The binder covers a surface near the N-terminus of its target, a bacterial pentapeptide repeat-containing protein. A short helix presents a nonpolar patch there, bordered by charged loops and the polar side chains of another helical stretch. The binder is an antibody Fv, made of heavy and light variable domains. All structures and binding effects described here are model predictions, not experimental findings.

Target sequence: MSKFKEGPLVLMLRDGEVEQFNASTRKTETLDLSNANLRGADLRHVDLHKADLRGAYCHSADLRGVDLSQANLEGASFHRARVSGAYFPANVPGEEIKMSLELGTRIRCRPA

Starting design: VH: EVQLLESGGGLVQPGGSLRLTCATSGFTSDNYLLSWVRQAPGKGLEWVSSYIDEGSLTYYADSVKGRFTISRDNSKSTLSLHMNSLRAEDSALYFCAKLDYSDGIRIGFGSWGQGTLVTVSS VL: DIQMTQSPSTLSASVGDRVTITCRASQSISSKLAWYQQKPGKAPKLLIYTASTLQSGVPSRFSGSGSGTEFTLTISSLQPDDFATYYCQHVDISIQTFGQGTKVEIK

Numbering is sequential along each chain, not by an antibody scheme. Binder residues are marked heavy or light, and unmarked residues belong to the target.

The nonpolar patch consists of P8, L9, L11 and M12. In the starting design, heavy L33, heavy I52, heavy Y101 and light I93 gather around P8. At the edges, heavy E54 pairs with K5, heavy R106 with D15 and E17, and light K32 with D15.

## Variant 1: light I93V

The bottom line on light I93V is poorer predicted binding. Light I93, in CDR-L3, lies against P8, L11 and M12. Valine keeps the branched shape but is a carbon shorter, and here it no longer reaches L11. Heavy G104 also loses its backbone hydrogen bond to E6, and light K32 its packing against D15. Thinner coverage of the helix may contribute to the decline, and isoleucine stays.

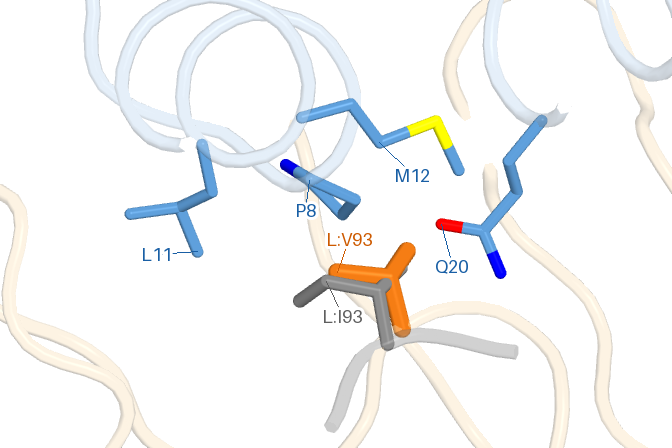
Light I93V beside P8, L11, M12 and Q20, with the old side chain in gray, the new one in orange and target residues in blue. The close-ups each come from a single predicted structure, whose polar contacts are dashed; only those that persist from model to model count as bonds in the text.

## Variant 2: heavy N31S/Y101I and light S94N

Once heavy N31S/Y101I and light S94N are in the sequence, affinity is expected to be lower. In CDR-H1, heavy N31 hydrogen-bonds to the backbone of E6, whereas the shorter serine only grazes that region. In CDR-H3, heavy Y101 spans E6, G7, P8 and L11, and isoleucine gives up E6. Light N94 preserves the serine's hydrogen bond to Q20. A looser hold around E6 is a plausible cause, though no single swap can be blamed. None is kept.

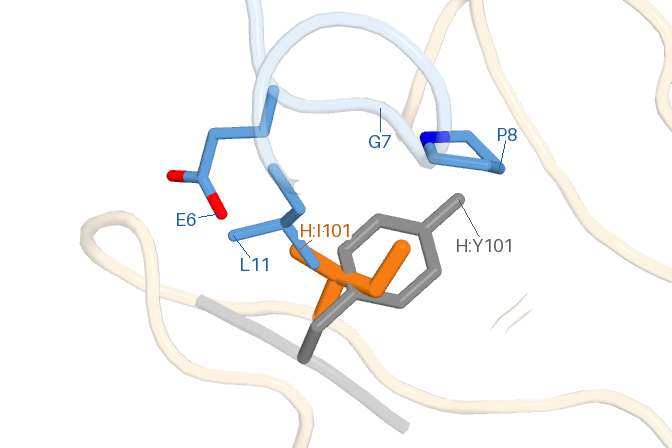
Heavy Y101I with E6, G7, P8 and L11.

## Variant 3: heavy Y32F and light I95F

The model suggests that the heavy Y32F and light I95F variant should bind more tightly than the best design so far. Position 32 of the heavy chain, in CDR-H1, has no lasting contact with the target, with or without its hydroxyl. Light I95, in CDR-L3, has none either, and phenylalanine merely brushes Q20. These contacts do not explain the gain, although the rings might help support the binding loops. Both swaps are carried forward.

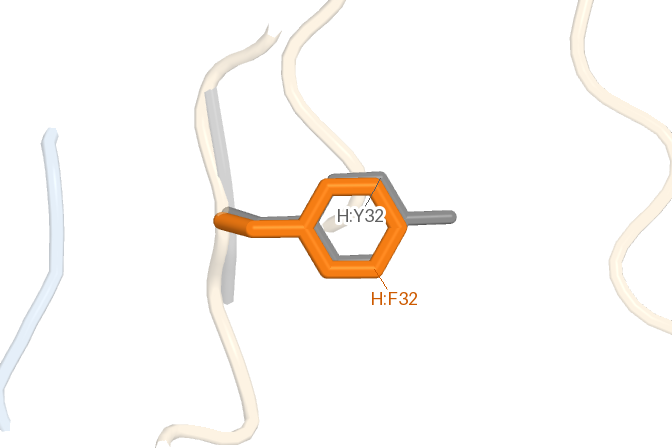
Heavy Y32F, with no target residue near enough to be drawn.

## Variant 4: heavy Y59W/Y101F

Following heavy Y59W/Y101F, the complex is predicted to be less stable. In CDR-H2, heavy W59 packs against S24 and hydrogen-bonds to it, as the tyrosine does. Heavy F101 retains P8 and L11 but loses E6 and G7, so the tyrosine hydroxyl may help seat the ring along this loop. Small rearrangements elsewhere include heavy R106 leaving L11. The effects of the two swaps cannot be separated, and both tyrosines stay.

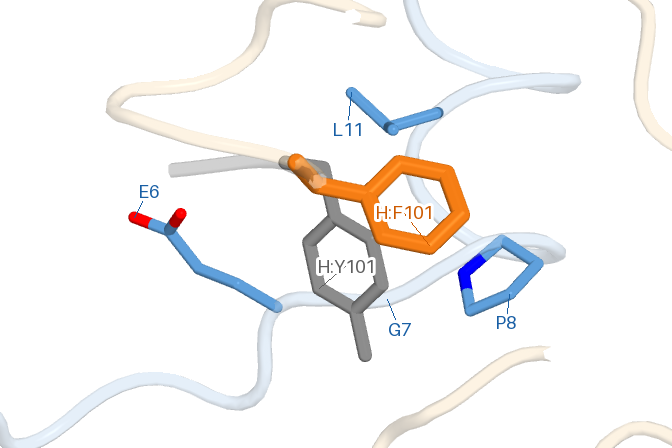
Heavy Y101F with E6, G7, P8 and L11.

## Variant 5: heavy L33I/D103N

Against the target, the heavy L33I/D103N form is predicted to perform worse than the best design so far. Heavy I33 still rests on P8. Heavy N103 removes a negative charge near E6 and keeps the backbone hydrogen bond to it, which would ordinarily be favorable. However, heavy Y59 loses its packing on S24, heavy R106 leaves L11, and light D92 loses a hydrogen bond to Q20. These wider shifts may outweigh the relief of repulsion, and the pair is dropped.

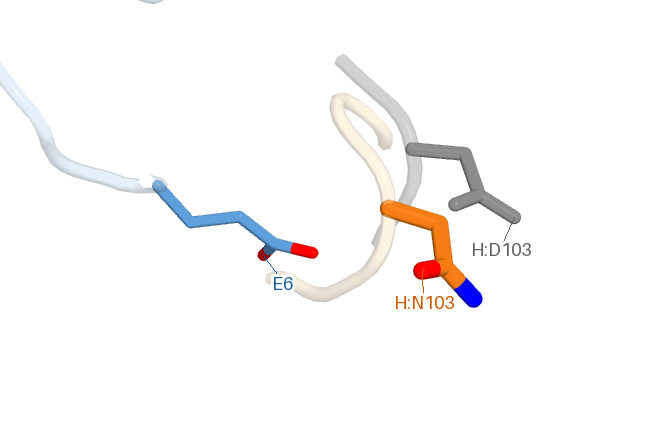
Heavy D103N next to E6.

## Variant 6: heavy Y101G

For heavy Y101G, the model expects binding to fall sharply. Glycine removes the entire side chain that covers E6, G7, P8 and L11, and it makes the CDR-H3 backbone more flexible. The model cannot place this variant reliably on the target, so there are no new contacts to interpret. The size of the loss suggests that heavy Y101 anchors the interface, and it is retained.

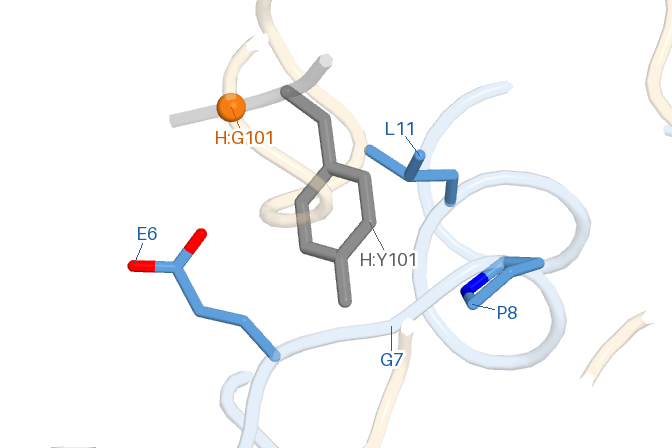
Heavy Y101G laid onto the earlier design's pose, with E6, G7, P8 and L11.

## Variant 7: light I93Y

For light I93Y, the predicted bottom line is poorer binding. Tyrosine touches P8, L11 and M12 just as isoleucine does, while heavy R106 loses its packing against L11. The contacts say little about the cause. A broad, flat ring may simply fit this part of the helix less well than a compact aliphatic side chain. Isoleucine remains.

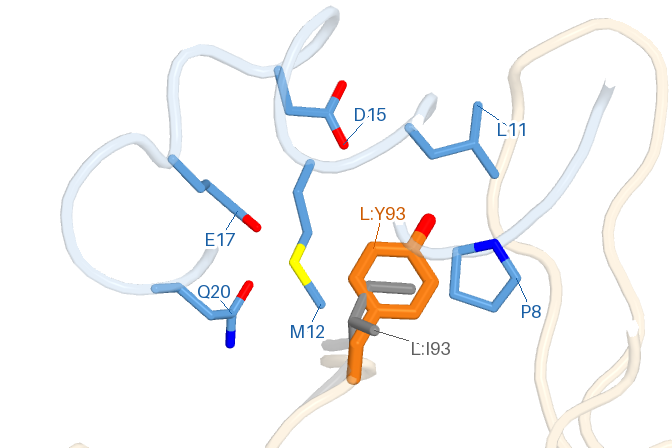
Light I93Y among P8, L11, M12, D15, E17 and Q20.

## Variant 8: heavy Y101F and light D92R/I93V

With heavy Y101F and light D92R/I93V in the sequence, computed affinity is lower. Light D92, in CDR-L3, places a negative charge near E17, and arginine turns that repulsion into a salt bridge. Light V93 keeps the helix contacts this time and adds a backbone hydrogen bond to E17.

Heavy F101, however, again loses E6 and G7. Heavy N31 releases the E6 backbone, heavy L33 leaves P8, and heavy R106 no longer pairs with E17. The heavy-chain losses may mask a useful charge reversal, but the combination cannot establish that. It is not kept.

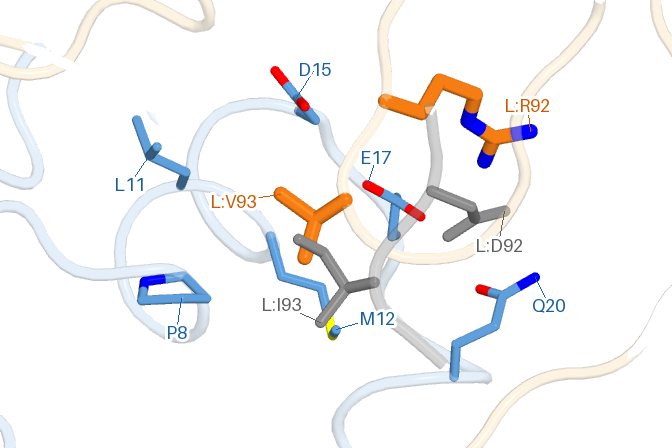
Light D92R/I93V with P8, L11, M12, D15, E17 and Q20.

## Variant 9: heavy Y101L

The heavy Y101L variant should, by prediction, bind less tightly than the best design so far. Leucine stays against G7 and P8 but reaches neither E6 nor L11. Since this swap is made alone, it suggests that hydrophobicity is not sufficient here. The site seems to need the span of tyrosine, which stays in place.

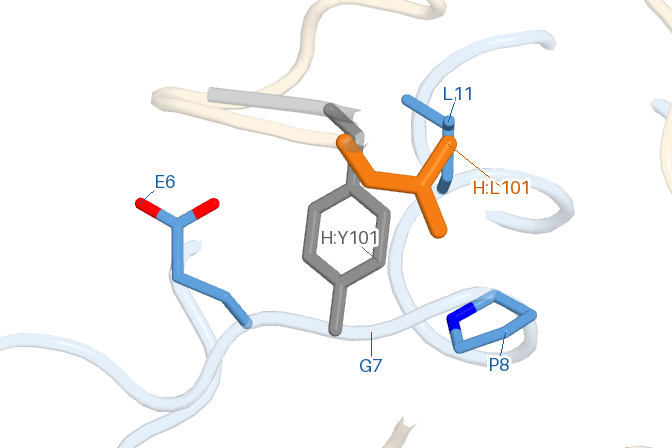
Heavy Y101L with E6, G7, P8 and L11.

## Variant 10: heavy Y101F and light I93V

Following heavy Y101F and light I93V, the modelled complex is less stable. Phenylalanine once more covers only P8 and L11, valine loses L11, and heavy Y59 stops packing against S24. Both swaps trim side chains that meet the same helix. Because light I93V is already unfavorable alone in the starting design, the cost of removing the tyrosine hydroxyl remains uncertain. Neither swap is adopted.

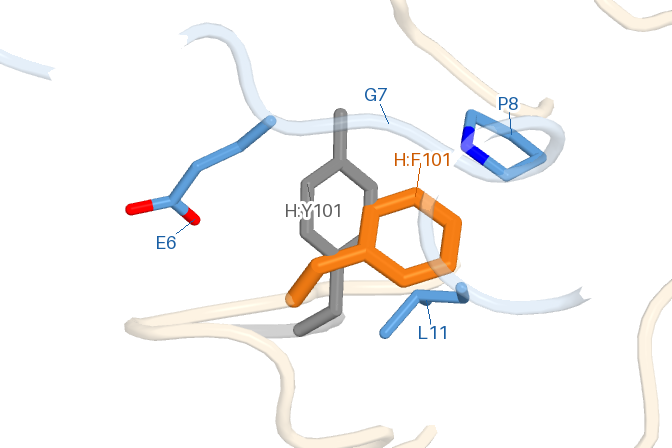
Heavy Y101F beside E6, G7, P8 and L11.

## Variant 11: heavy E54Y

The heavy E54Y form is expected to do worse against the target than the best design so far. Heavy E54, in CDR-H2, forms a salt bridge with K5 and packs against L9, though it also sits near the negative D32. Tyrosine keeps L9, extends to L31 and D32, and hydrogen-bonds to the backbone of T30, L31 and D32. It sacrifices the salt bridge, however, and heavy N31 loses its bond to E6. The existing polar contacts appear to be worth more than the larger footprint, so glutamate stays.

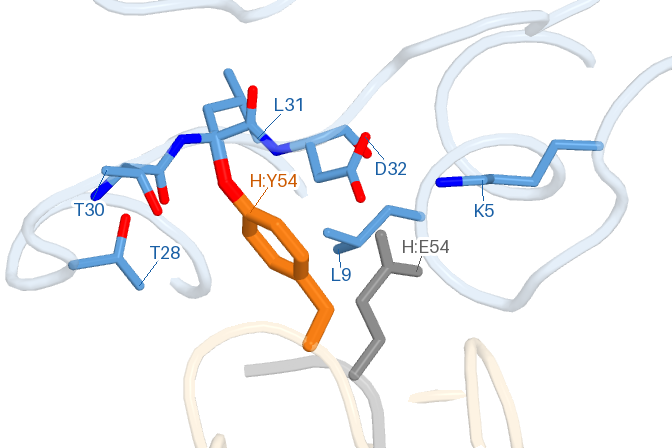
Heavy E54Y with K5, L9, T28, T30, L31 and D32.

## Variant 12: heavy G55L/R106N and light D92R

For heavy G55L/R106N with light D92R, the model expects binding to rise. Heavy G55, in CDR-H2, makes no lasting contact, whereas leucine settles against the nonpolar L9. Heavy N106 gives up the arginine's salt bridges to D15 and E17 and only skims L11 and D15. Light R92 now pairs with E17, replacing an aspartate of like charge.

Light I93 and light S94 also gain hydrogen bonds to E17, while light K32 loses a salt bridge to it and light S94 loses its hydrogen bond to Q20. Added packing on L9 and a reorganized network around E17 could both contribute. All three swaps are carried forward, with the credit belonging to the set.

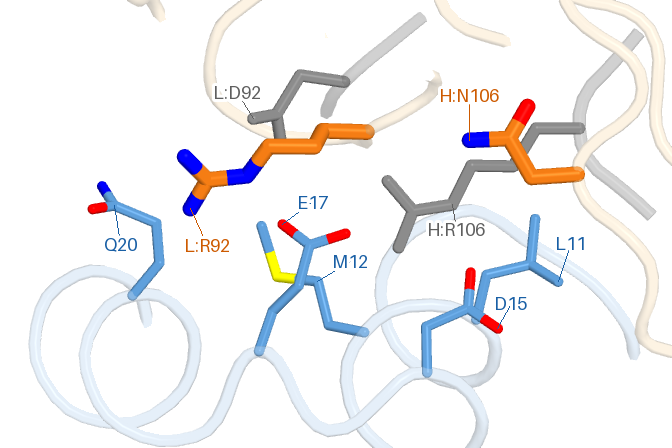
Heavy R106N and light D92R with L11, M12, D15, E17 and Q20.

## Variant 13: heavy L57I

The bottom line on heavy L57I is improved binding in the model. Heavy L57, in CDR-H2, packs against S24. Isoleucine has the same size but branches closer to the backbone, and it reaches L9 as well. This extra nonpolar contact probably outweighs the loss of a hydrogen bond from light K32 to the D15 backbone and the approach of heavy E54 to D32. The swap is carried forward.

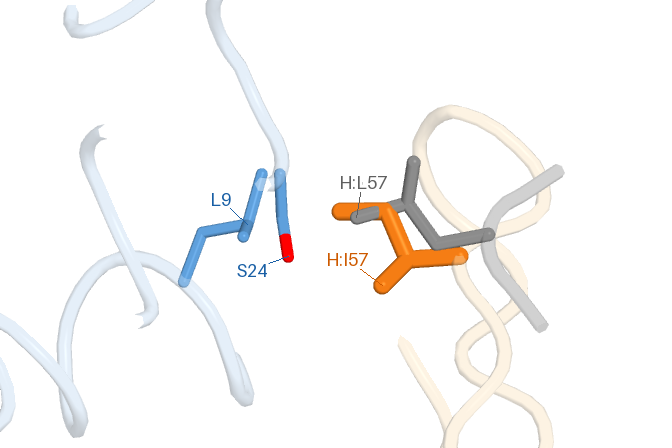
Heavy L57I with L9 and S24.

## Variant 14: heavy Y59R and light R92A/S94N

Once heavy Y59R and light R92A/S94N are introduced, affinity is predicted to drop. Heavy R59 keeps the hydrogen bond to S24 and adds one to Q20, while light N94 gains packing against M12. Light A92, however, is too short to engage E17 and has no charge to pair with it. The backbone hydrogen bonds from light positions 93 and 94 to E17 also disappear. Weakening of this network is a likely explanation, although the alanine is not tested alone. The set is dropped.

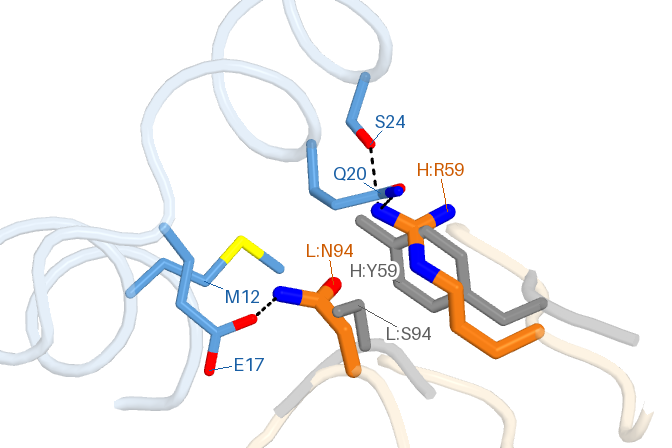
Heavy Y59R and light S94N with M12, E17, Q20 and S24.

## Variant 15: heavy D103G and light I93V

The heavy D103G and light I93V variant should bind about as well as the best design so far, according to the model. Heavy G103 removes the like charge near E6 and makes a backbone hydrogen bond to it. Light V93 retains P8, L11, M12 and the backbone bond to E17. Valine may be better tolerated in this setting, or a gain from glycine may offset its cost. Without a net advantage, neither swap is kept.

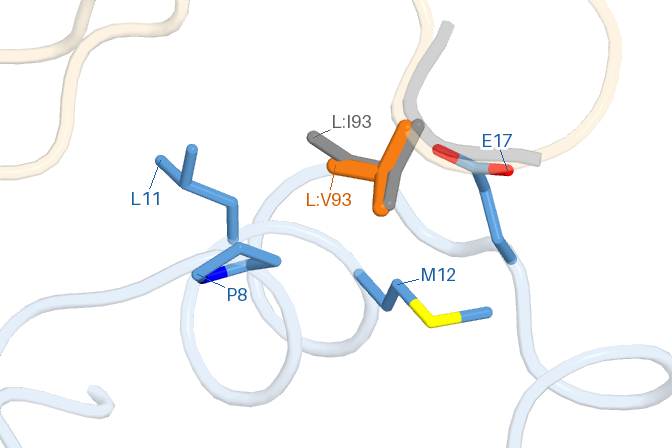
Light I93V with P8, L11, M12 and E17.

## The final design

The best design overall is variant 13, which carries heavy Y32F/G55L/L57I/R106N and light D92R/I95F. It is predicted to bind far better than the starting design, and the model is confident about its interface.

Final design: VH: EVQLLESGGGLVQPGGSLRLTCATSGFTSDNFLLSWVRQAPGKGLEWVSSYIDELSITYYADSVKGRFTISRDNSKSTLSLHMNSLRAEDSALYFCAKLDYSDGINIGFGSWGQGTLVTVSS VL: DIQMTQSPSTLSASVGDRVTITCRASQSISSKLAWYQQKPGKAPKLLIYTASTLQSGVPSRFSGSGSGTEFTLTISSLQPDDFATYYCQHVRISFQTFGQGTKVEIK

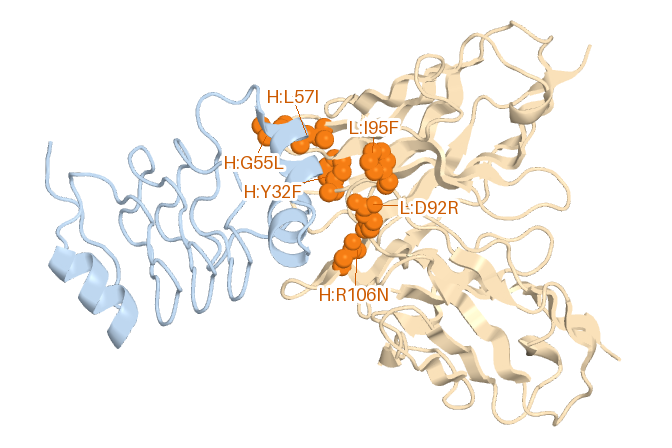
The whole final complex, with the target in pale blue, the binder in pale orange and side chains that differ from the start as orange spheres.

## What this target wants

The predictions favor close nonpolar coverage of the helix from P8 to M12. Tyrosine at heavy 101 appears central, as every variant replacing it fares worse. Isoleucine is the safest choice at light 93, with heavy L33 and heavy I52 completing the enclosure of P8. Aliphatic side chains at heavy 55 and 57 suit L9, and the evidence is clearest for heavy I57, which is tested alone.

Around this core, the favored designs keep glutamate at heavy 54 for K5, asparagine at heavy 31 for the E6 backbone, and tyrosine at heavy 59 for S24. They meet E17 with arginine at light 92 and hydrogen bonds from light 93 and 94. That arginine is favored together with heavy L55 and heavy N106, just as heavy F32 and light F95 are favored as a pair.

The predictions argue against shrinking heavy Y101, placing a bulky ring at light 93, and trading the salt bridge to K5 or E17 for contacts elsewhere. Removing the like charge at heavy 103 brings no net benefit in the combinations tried.